Designing a minibinder against a putative addiction module antidote protein

The binder covers a mostly helical surface near the N-terminus of this bacterial protein, a putative addiction module antidote. Aromatic rings and small nonpolar side chains sit there among many acidic residues and a lysine. The 72-residue minibinder lays its first helix across this surface, with a little help from its third.

The target sequence: MTTHDDVAEHLRTPEEMAAYLEACLEEADGDAAFVAKALGDIARAKGMSQVARDAGLSRESLYKALSGERVPGFDTILRVTKALGLRLHAQAAAMAQPGSTPDTQDGSPHEHD

The starting binder: MTPEERALEVAKVRVKIQKMTEEEARERLRALVENGVKVPKSYIPAIRLLAAKAGLSPEEGEEIARRLKAPQ

Backbone model:
């Protein structure tokens, strides 16, 4: 079957685009090429030419970076993400520790407060 | 299902949760917990979002997400 649904057709609002990237980040489990391809899906949904201009890349460079066939540089990822109108946030990962923790404090984590 | 198809499915679920009222989210979360639903890792961020929409603290949401995660 050569008929292929384009993910971009399902990404019509900024909320859908952000939700897709988030799901892809979780699914990728560190696979940067997979994440790059996901950004490509979003870029196609917004318009490759516009995204390339906003990211400061040629359309060809954007296409190659987001093809999923190689890992783009992190600076490219940041520029593309900004051009897509998305903001990246960090969140602490869940801790899988037992509930018993010695109450030993040496003061190292909170000197900036 | 491919990783891409799974991600798109999860994304649709997240958007649906964002449109829920707090009451709807609370009822959905309760149903998941009471029915012993287990979800793949890829749905865990959606569970956190559902818990937040239901009015739970981030700590409560993380605990529920951990409990609903499919066995590893």

All the structures and binding effects here are computed, and none has been measured. Each mutant carries several edits to the binder and is compared with the incumbent, the best design so far, which at first is the starting binder.

1. What's the verdict on E4I, L8E and V15L? Unfavorable: predicted binding is far weaker. In the incumbent, these first-helix positions all face the target. E4 forms a salt bridge with target K37, L8 rests against target H10 and Y20, and V15 meets target E16. The mutant cannot be placed reliably, but losing a charge pair and pressing a carboxylate against an aromatic patch could both be costly.

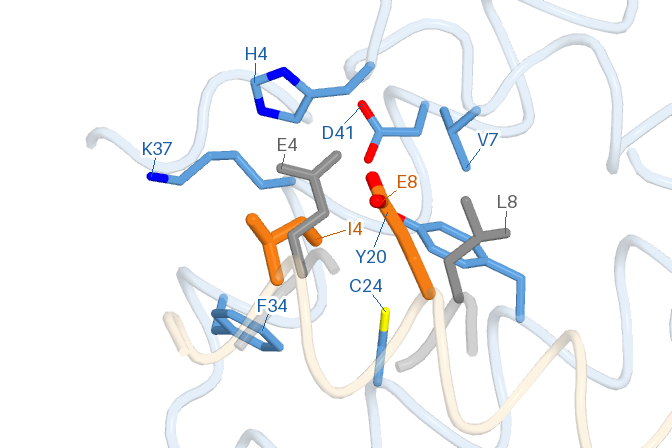
E4I and L8E near target Y20, K37 and D41, with old side chains in gray, new ones in orange and target residues in blue. Dashes in these pictures mark polar contacts in a single prediction; the text goes by what most predictions agree on, which may be fewer bonds.

2. Where does the mutant with P3L, R6M and V10K land relative to the incumbent? Far below it in the predictions. P3 lies against target E27 and F34, R6 both leans on that E27 and pairs with its charge, and V10 covers target A23. Methionine cannot keep the salt bridge, and lysine brings a charge to a small nonpolar contact. Either may matter, though no dependable complex emerges to show it.

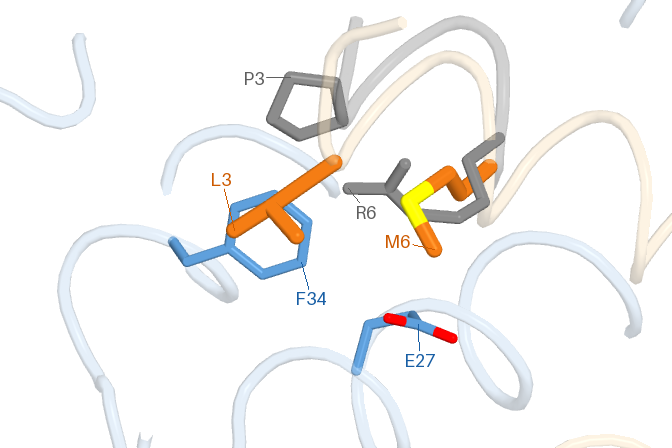
P3L and R6M beside target E27 and F34.

3. Do L8K and A54S hurt or help? They hurt predicted binding badly and leave the binding mode uncertain. A54, in the binder's third helix, has no lasting contact with the target, so suspicion falls on L8K. Leucine offers target H10 and Y20 a branched, nonpolar surface, whereas lysine ends in a charge that prefers water.

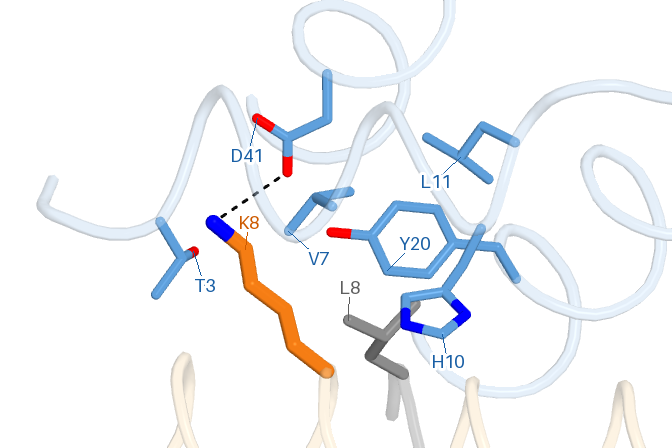
L8K among target V7, H10, L11 and Y20.

4. Do P3H, R6N and R14N strengthen or weaken the complex? They weaken the modelled complex greatly, and the binder finds no convincing position. Histidine replaces the compact proline beside target E27 and F34, and the binder's R14 only grazes target A19 and E22 to begin with. The clearest likely cost is at position 6, where a short, neutral asparagine cannot reproduce arginine's salt bridge to target E27.

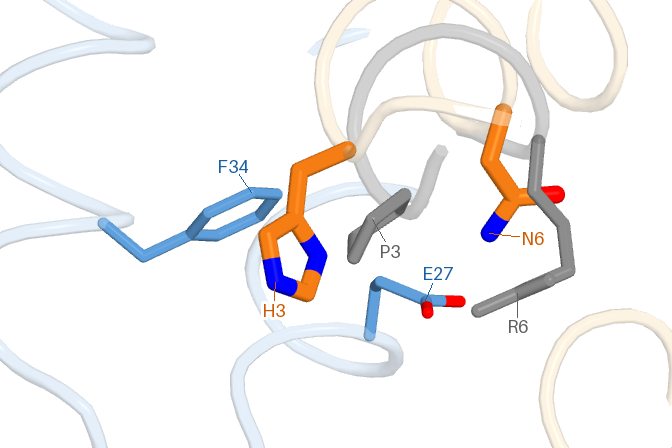
P3H and R6N near target E27 and F34, with the mutant laid onto the earlier design's pose.

5. With P3A and E59D, is binding tightened or loosened? Tightened, by the look of the prediction. A3 keeps proline's contacts with target E27 and F34, while position 59, in the fourth helix, makes no steady contact as either acid. The contacts therefore don't explain the gain, although alanine may let the start of the first helix settle more comfortably. Both edits carry forward into the new incumbent.

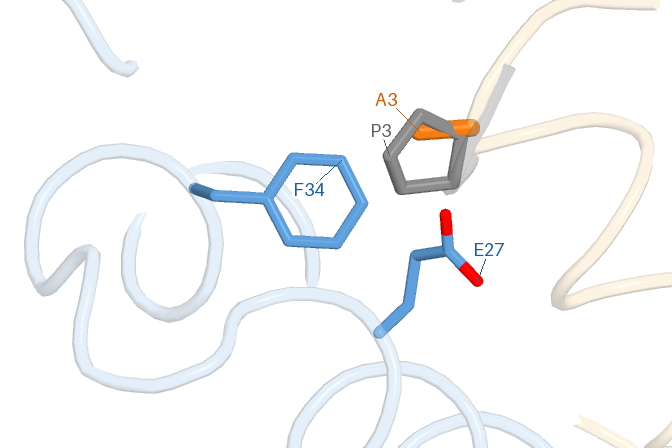
P3A beside target E27 and F34.

6. Weaker or stronger: the binder with A7L, L8K and P58R? Predicted to be much weaker, with no trustworthy placement. The binder's A7 nestles among target Y20, A23 and C24, where leucine probably lacks room. Its neighbor L8 again trades a nonpolar contact with target H10 and Y20 for a charge. P58, in the fourth helix, has no regular target contact to lose.

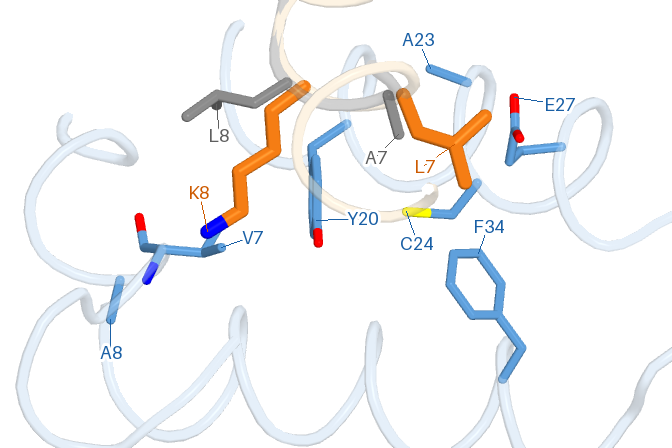
A7L and L8K near target Y20, A23 and C24, with the mutant laid onto the earlier design's pose.

7. What's the verdict on R6Q and R48E? Unfavorable: computed binding drops steeply and the pose is left unresolved. Glutamine can make hydrogen bonds, but it lacks the charge that R6 offers target E27. R48, in the third helix, makes no steady contact, yet reversing its charge could still matter near such an acidic surface.

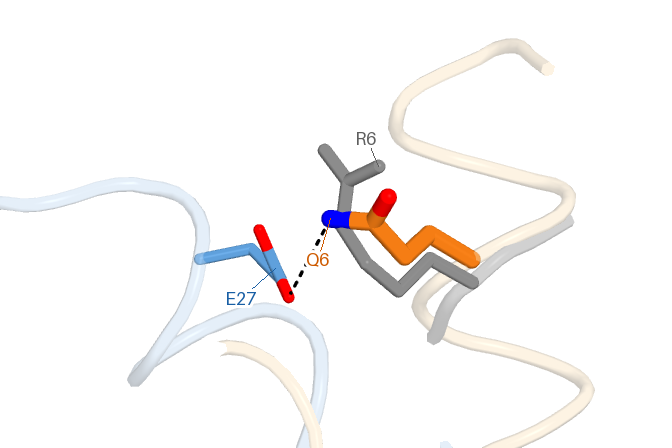
R6Q next to target E27.

8. Where does the mutant with A3H and P58Y land? Below the incumbent in predicted binding. H3 keeps alanine's contacts with target E27 and F34 and adds a hydrogen bond to E27. Y58 gains another, to the backbone of target A93, where proline had no steady partner. The contacts don't account for the decline, but they are a reminder that new hydrogen bonds need not pay off, since each replaces bonds to water.

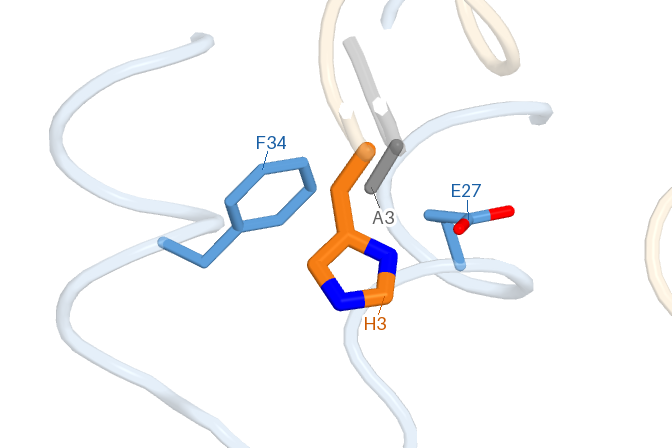
A3H beside target E27 and F34.

9. Do R14S and E62K hurt or help? They hurt a great deal, according to the prediction. R14 brushes target A19 and E22, whereas serine reaches only A19, and K62 gives up the faint contact between the fourth helix and target A94. The binder also shifts: its S42 comes to rest on target E27, while its R6 stops lying against that residue. Small changes at the rim may thus be unsettling a more central contact.

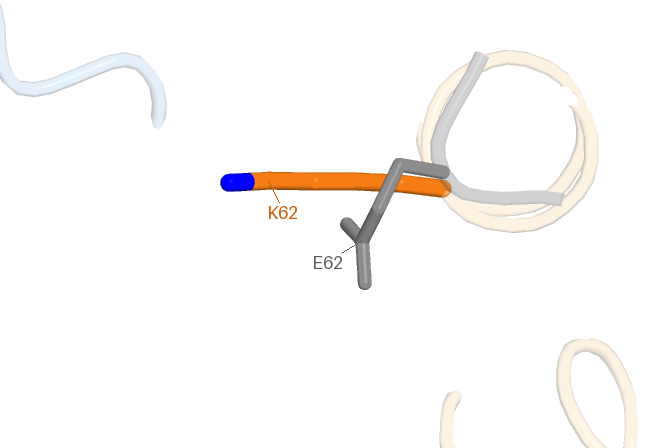
E62K, with the old binder laid onto the new pose and no target residue close enough to be drawn.

10. Do R6K and K53H strengthen or weaken the complex? They weaken it in the model. Lysine preserves the salt bridge with target E27 but loses the close side-chain fit that arginine has there. Position 53, in the third helix, has no steady contact before or after. This suggests that charge is only part of arginine's job and that its reach and broad, flat tip count too, although K53H could share the blame.

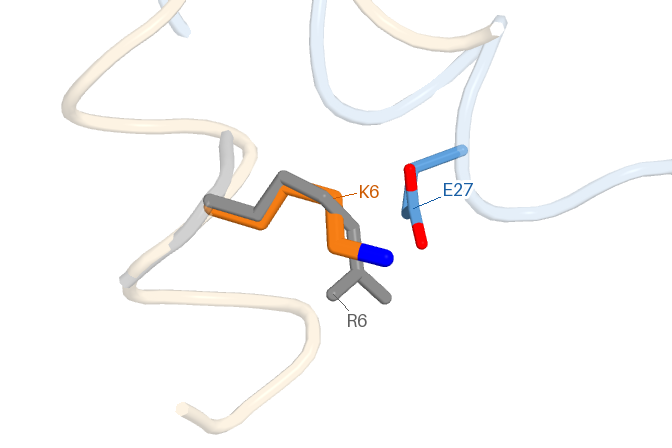
R6K next to target E27.

11. With E5V, A11Q and K53R, is binding tightened or loosened? Greatly loosened, by the look of a prediction that fails to settle on a complex. The binder's E5 only skims target M1, and its K53 has no steady partner. A11, however, sits snugly against target A19 and Y20. A longer, polar glutamine there is the likeliest trouble, since it could hold the helices apart.

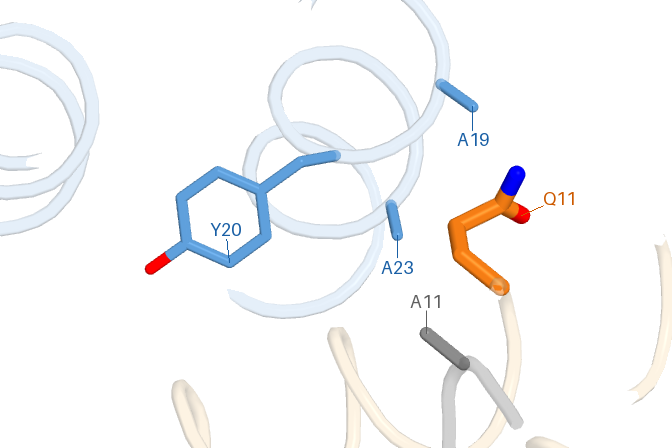
A11Q facing target A19, Y20 and A23.

12. Weaker or stronger: the binder with A3F, A7Y and V15T? Far weaker, as computed, and without a credible pose. Large rings replace the alanine beside target E27 and F34 and the one among target Y20, A23 and C24, while threonine adds a hydroxyl at the contact with target E16. Aromatic partners might seem to invite more rings, but as with A7L, crowding at position 7 is a plausible cause.

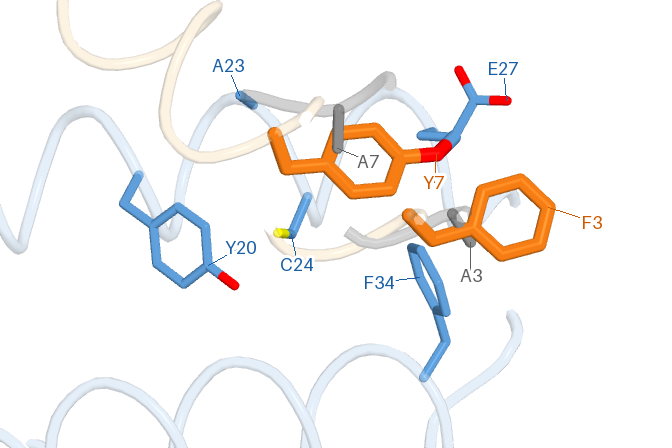
A3F and A7Y near target Y20, A23, C24, E27 and F34.

13. What's the verdict on E9A, S42H and E63R? Favorable: predicted binding is stronger. Position 9 in the first helix and position 63 in the fourth have no steady contact before or after, and H42, in the third, grazes target E27 just as serine does. The pose shifts, but the edited residues' contacts offer no explanation. Removing two acids and adding an arginine may ease repulsion from the acidic target. All three edits join the incumbent.

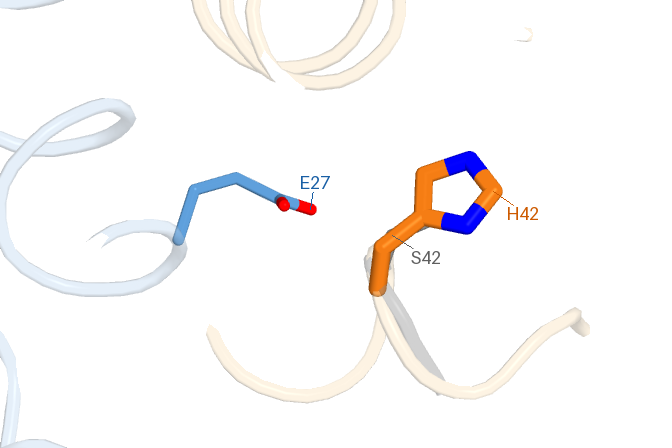
S42H near target E27, with the old binder laid onto the new pose.

14. Where does the mutant with E4K, R6Y and D59E land? Far below the incumbent in the predictions. E4 lies against target V7 and pairs with target K37, but sits close to the like charge of target D41. K4 switches partners and forms a salt bridge with D41 instead. Meanwhile, Y6 loses arginine's hold on target E27, E59 just reaches target T104, and the binder shifts. The new charge pair apparently cannot make up for what is lost.

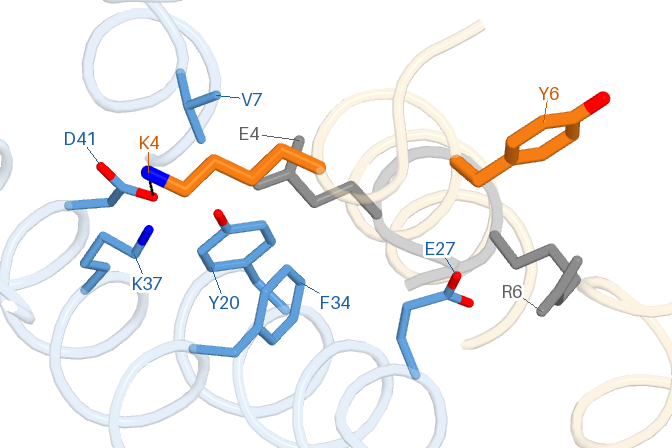
E4K and R6Y with target V7, E27, K37 and D41.

15. Do L8K and A11L hurt or help? They hurt predicted binding severely, leaving no reliable arrangement of the two chains. Both positions touch target Y20 in the incumbent, with L8 also meeting target H10 and A11 meeting target A19. Leucine keeps position 11 nonpolar but may be too large, as glutamine may be. Because every mutant with L8K fares badly, the cost of A11L itself remains unclear.

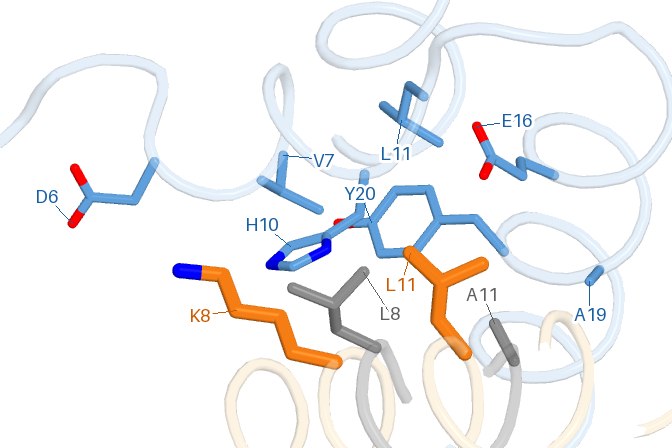
L8K and A11L near target H10, A19 and Y20.

16. Do E4D, R6P and R14Y strengthen or weaken the complex? They weaken it sharply in the model, and the binder adopts a different pose. The shorter D4 no longer holds target V7 or K37. P6 loses target E27 and, lacking a backbone NH, may disturb the helix. Y14 leaves arginine's partner, target E22, for target V7, H10 and Y20. That aromatic contact belongs to the new pose and seems a poor exchange for the salt bridges.

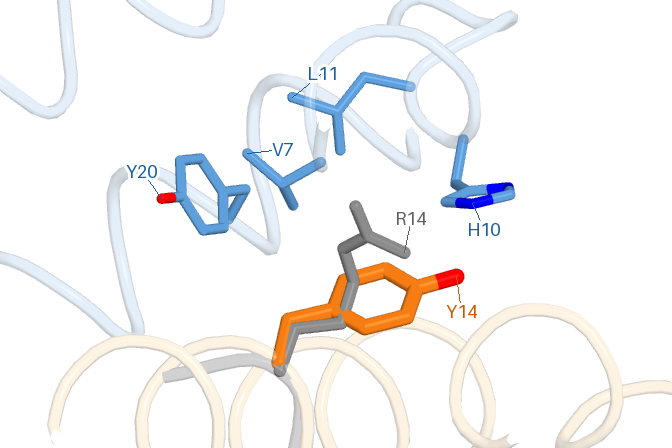
R14Y near target V7, H10, L11 and Y20, with the old binder laid onto the new pose.

The best design overall is mutant 13, which combines P3A and E59D with E9A, S42H and E63R. It is predicted to bind far better than the starting binder, and its interface is modelled with confidence.

The final binder: MTAEERALAVAKVRVKIQKMTEEEARERLRALVENGVKVPKHYIPAIRLLAAKAGLSPDEGERIARRLKAPQ

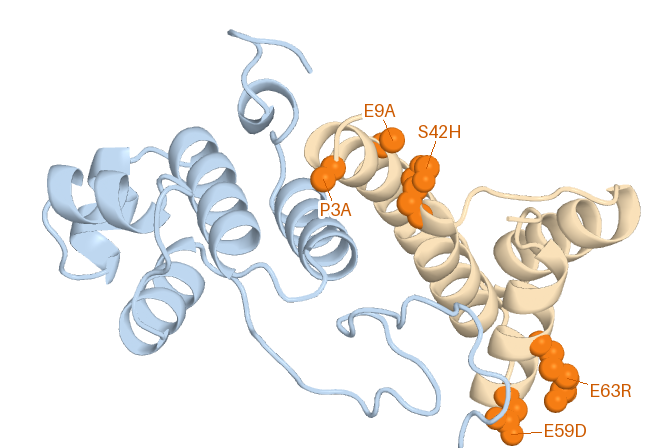
The whole final complex, with the target in pale blue, the binder in pale orange and the side chains that differ from the start as orange spheres.

So what does this target want? Since no edit is tested alone, the preferences at each position are inferences, but the predictions favor a first helix with a close-fitting, nonpolar face. That means alanines at binder positions 7 and 11 against target A19, Y20, A23 and C24, leucine at 8 against target H10 and Y20, and a small residue at 3 beside target F34. The binder's V10, V15 and untested P45 extend the contact to target A23, E16 and E26, respectively.

Around that face, the predictions favor arginine at binder position 6 for target E27, glutamate at 4 for target K37, and arginine at 14 alongside target E22. They argue against bulk at 7 or 11, a charge at 8, and replacing R6, even with lysine. The modelled gains come with these contacts kept, from modest changes at the rim and away from the interface, possibly helped by a less negative binder surface.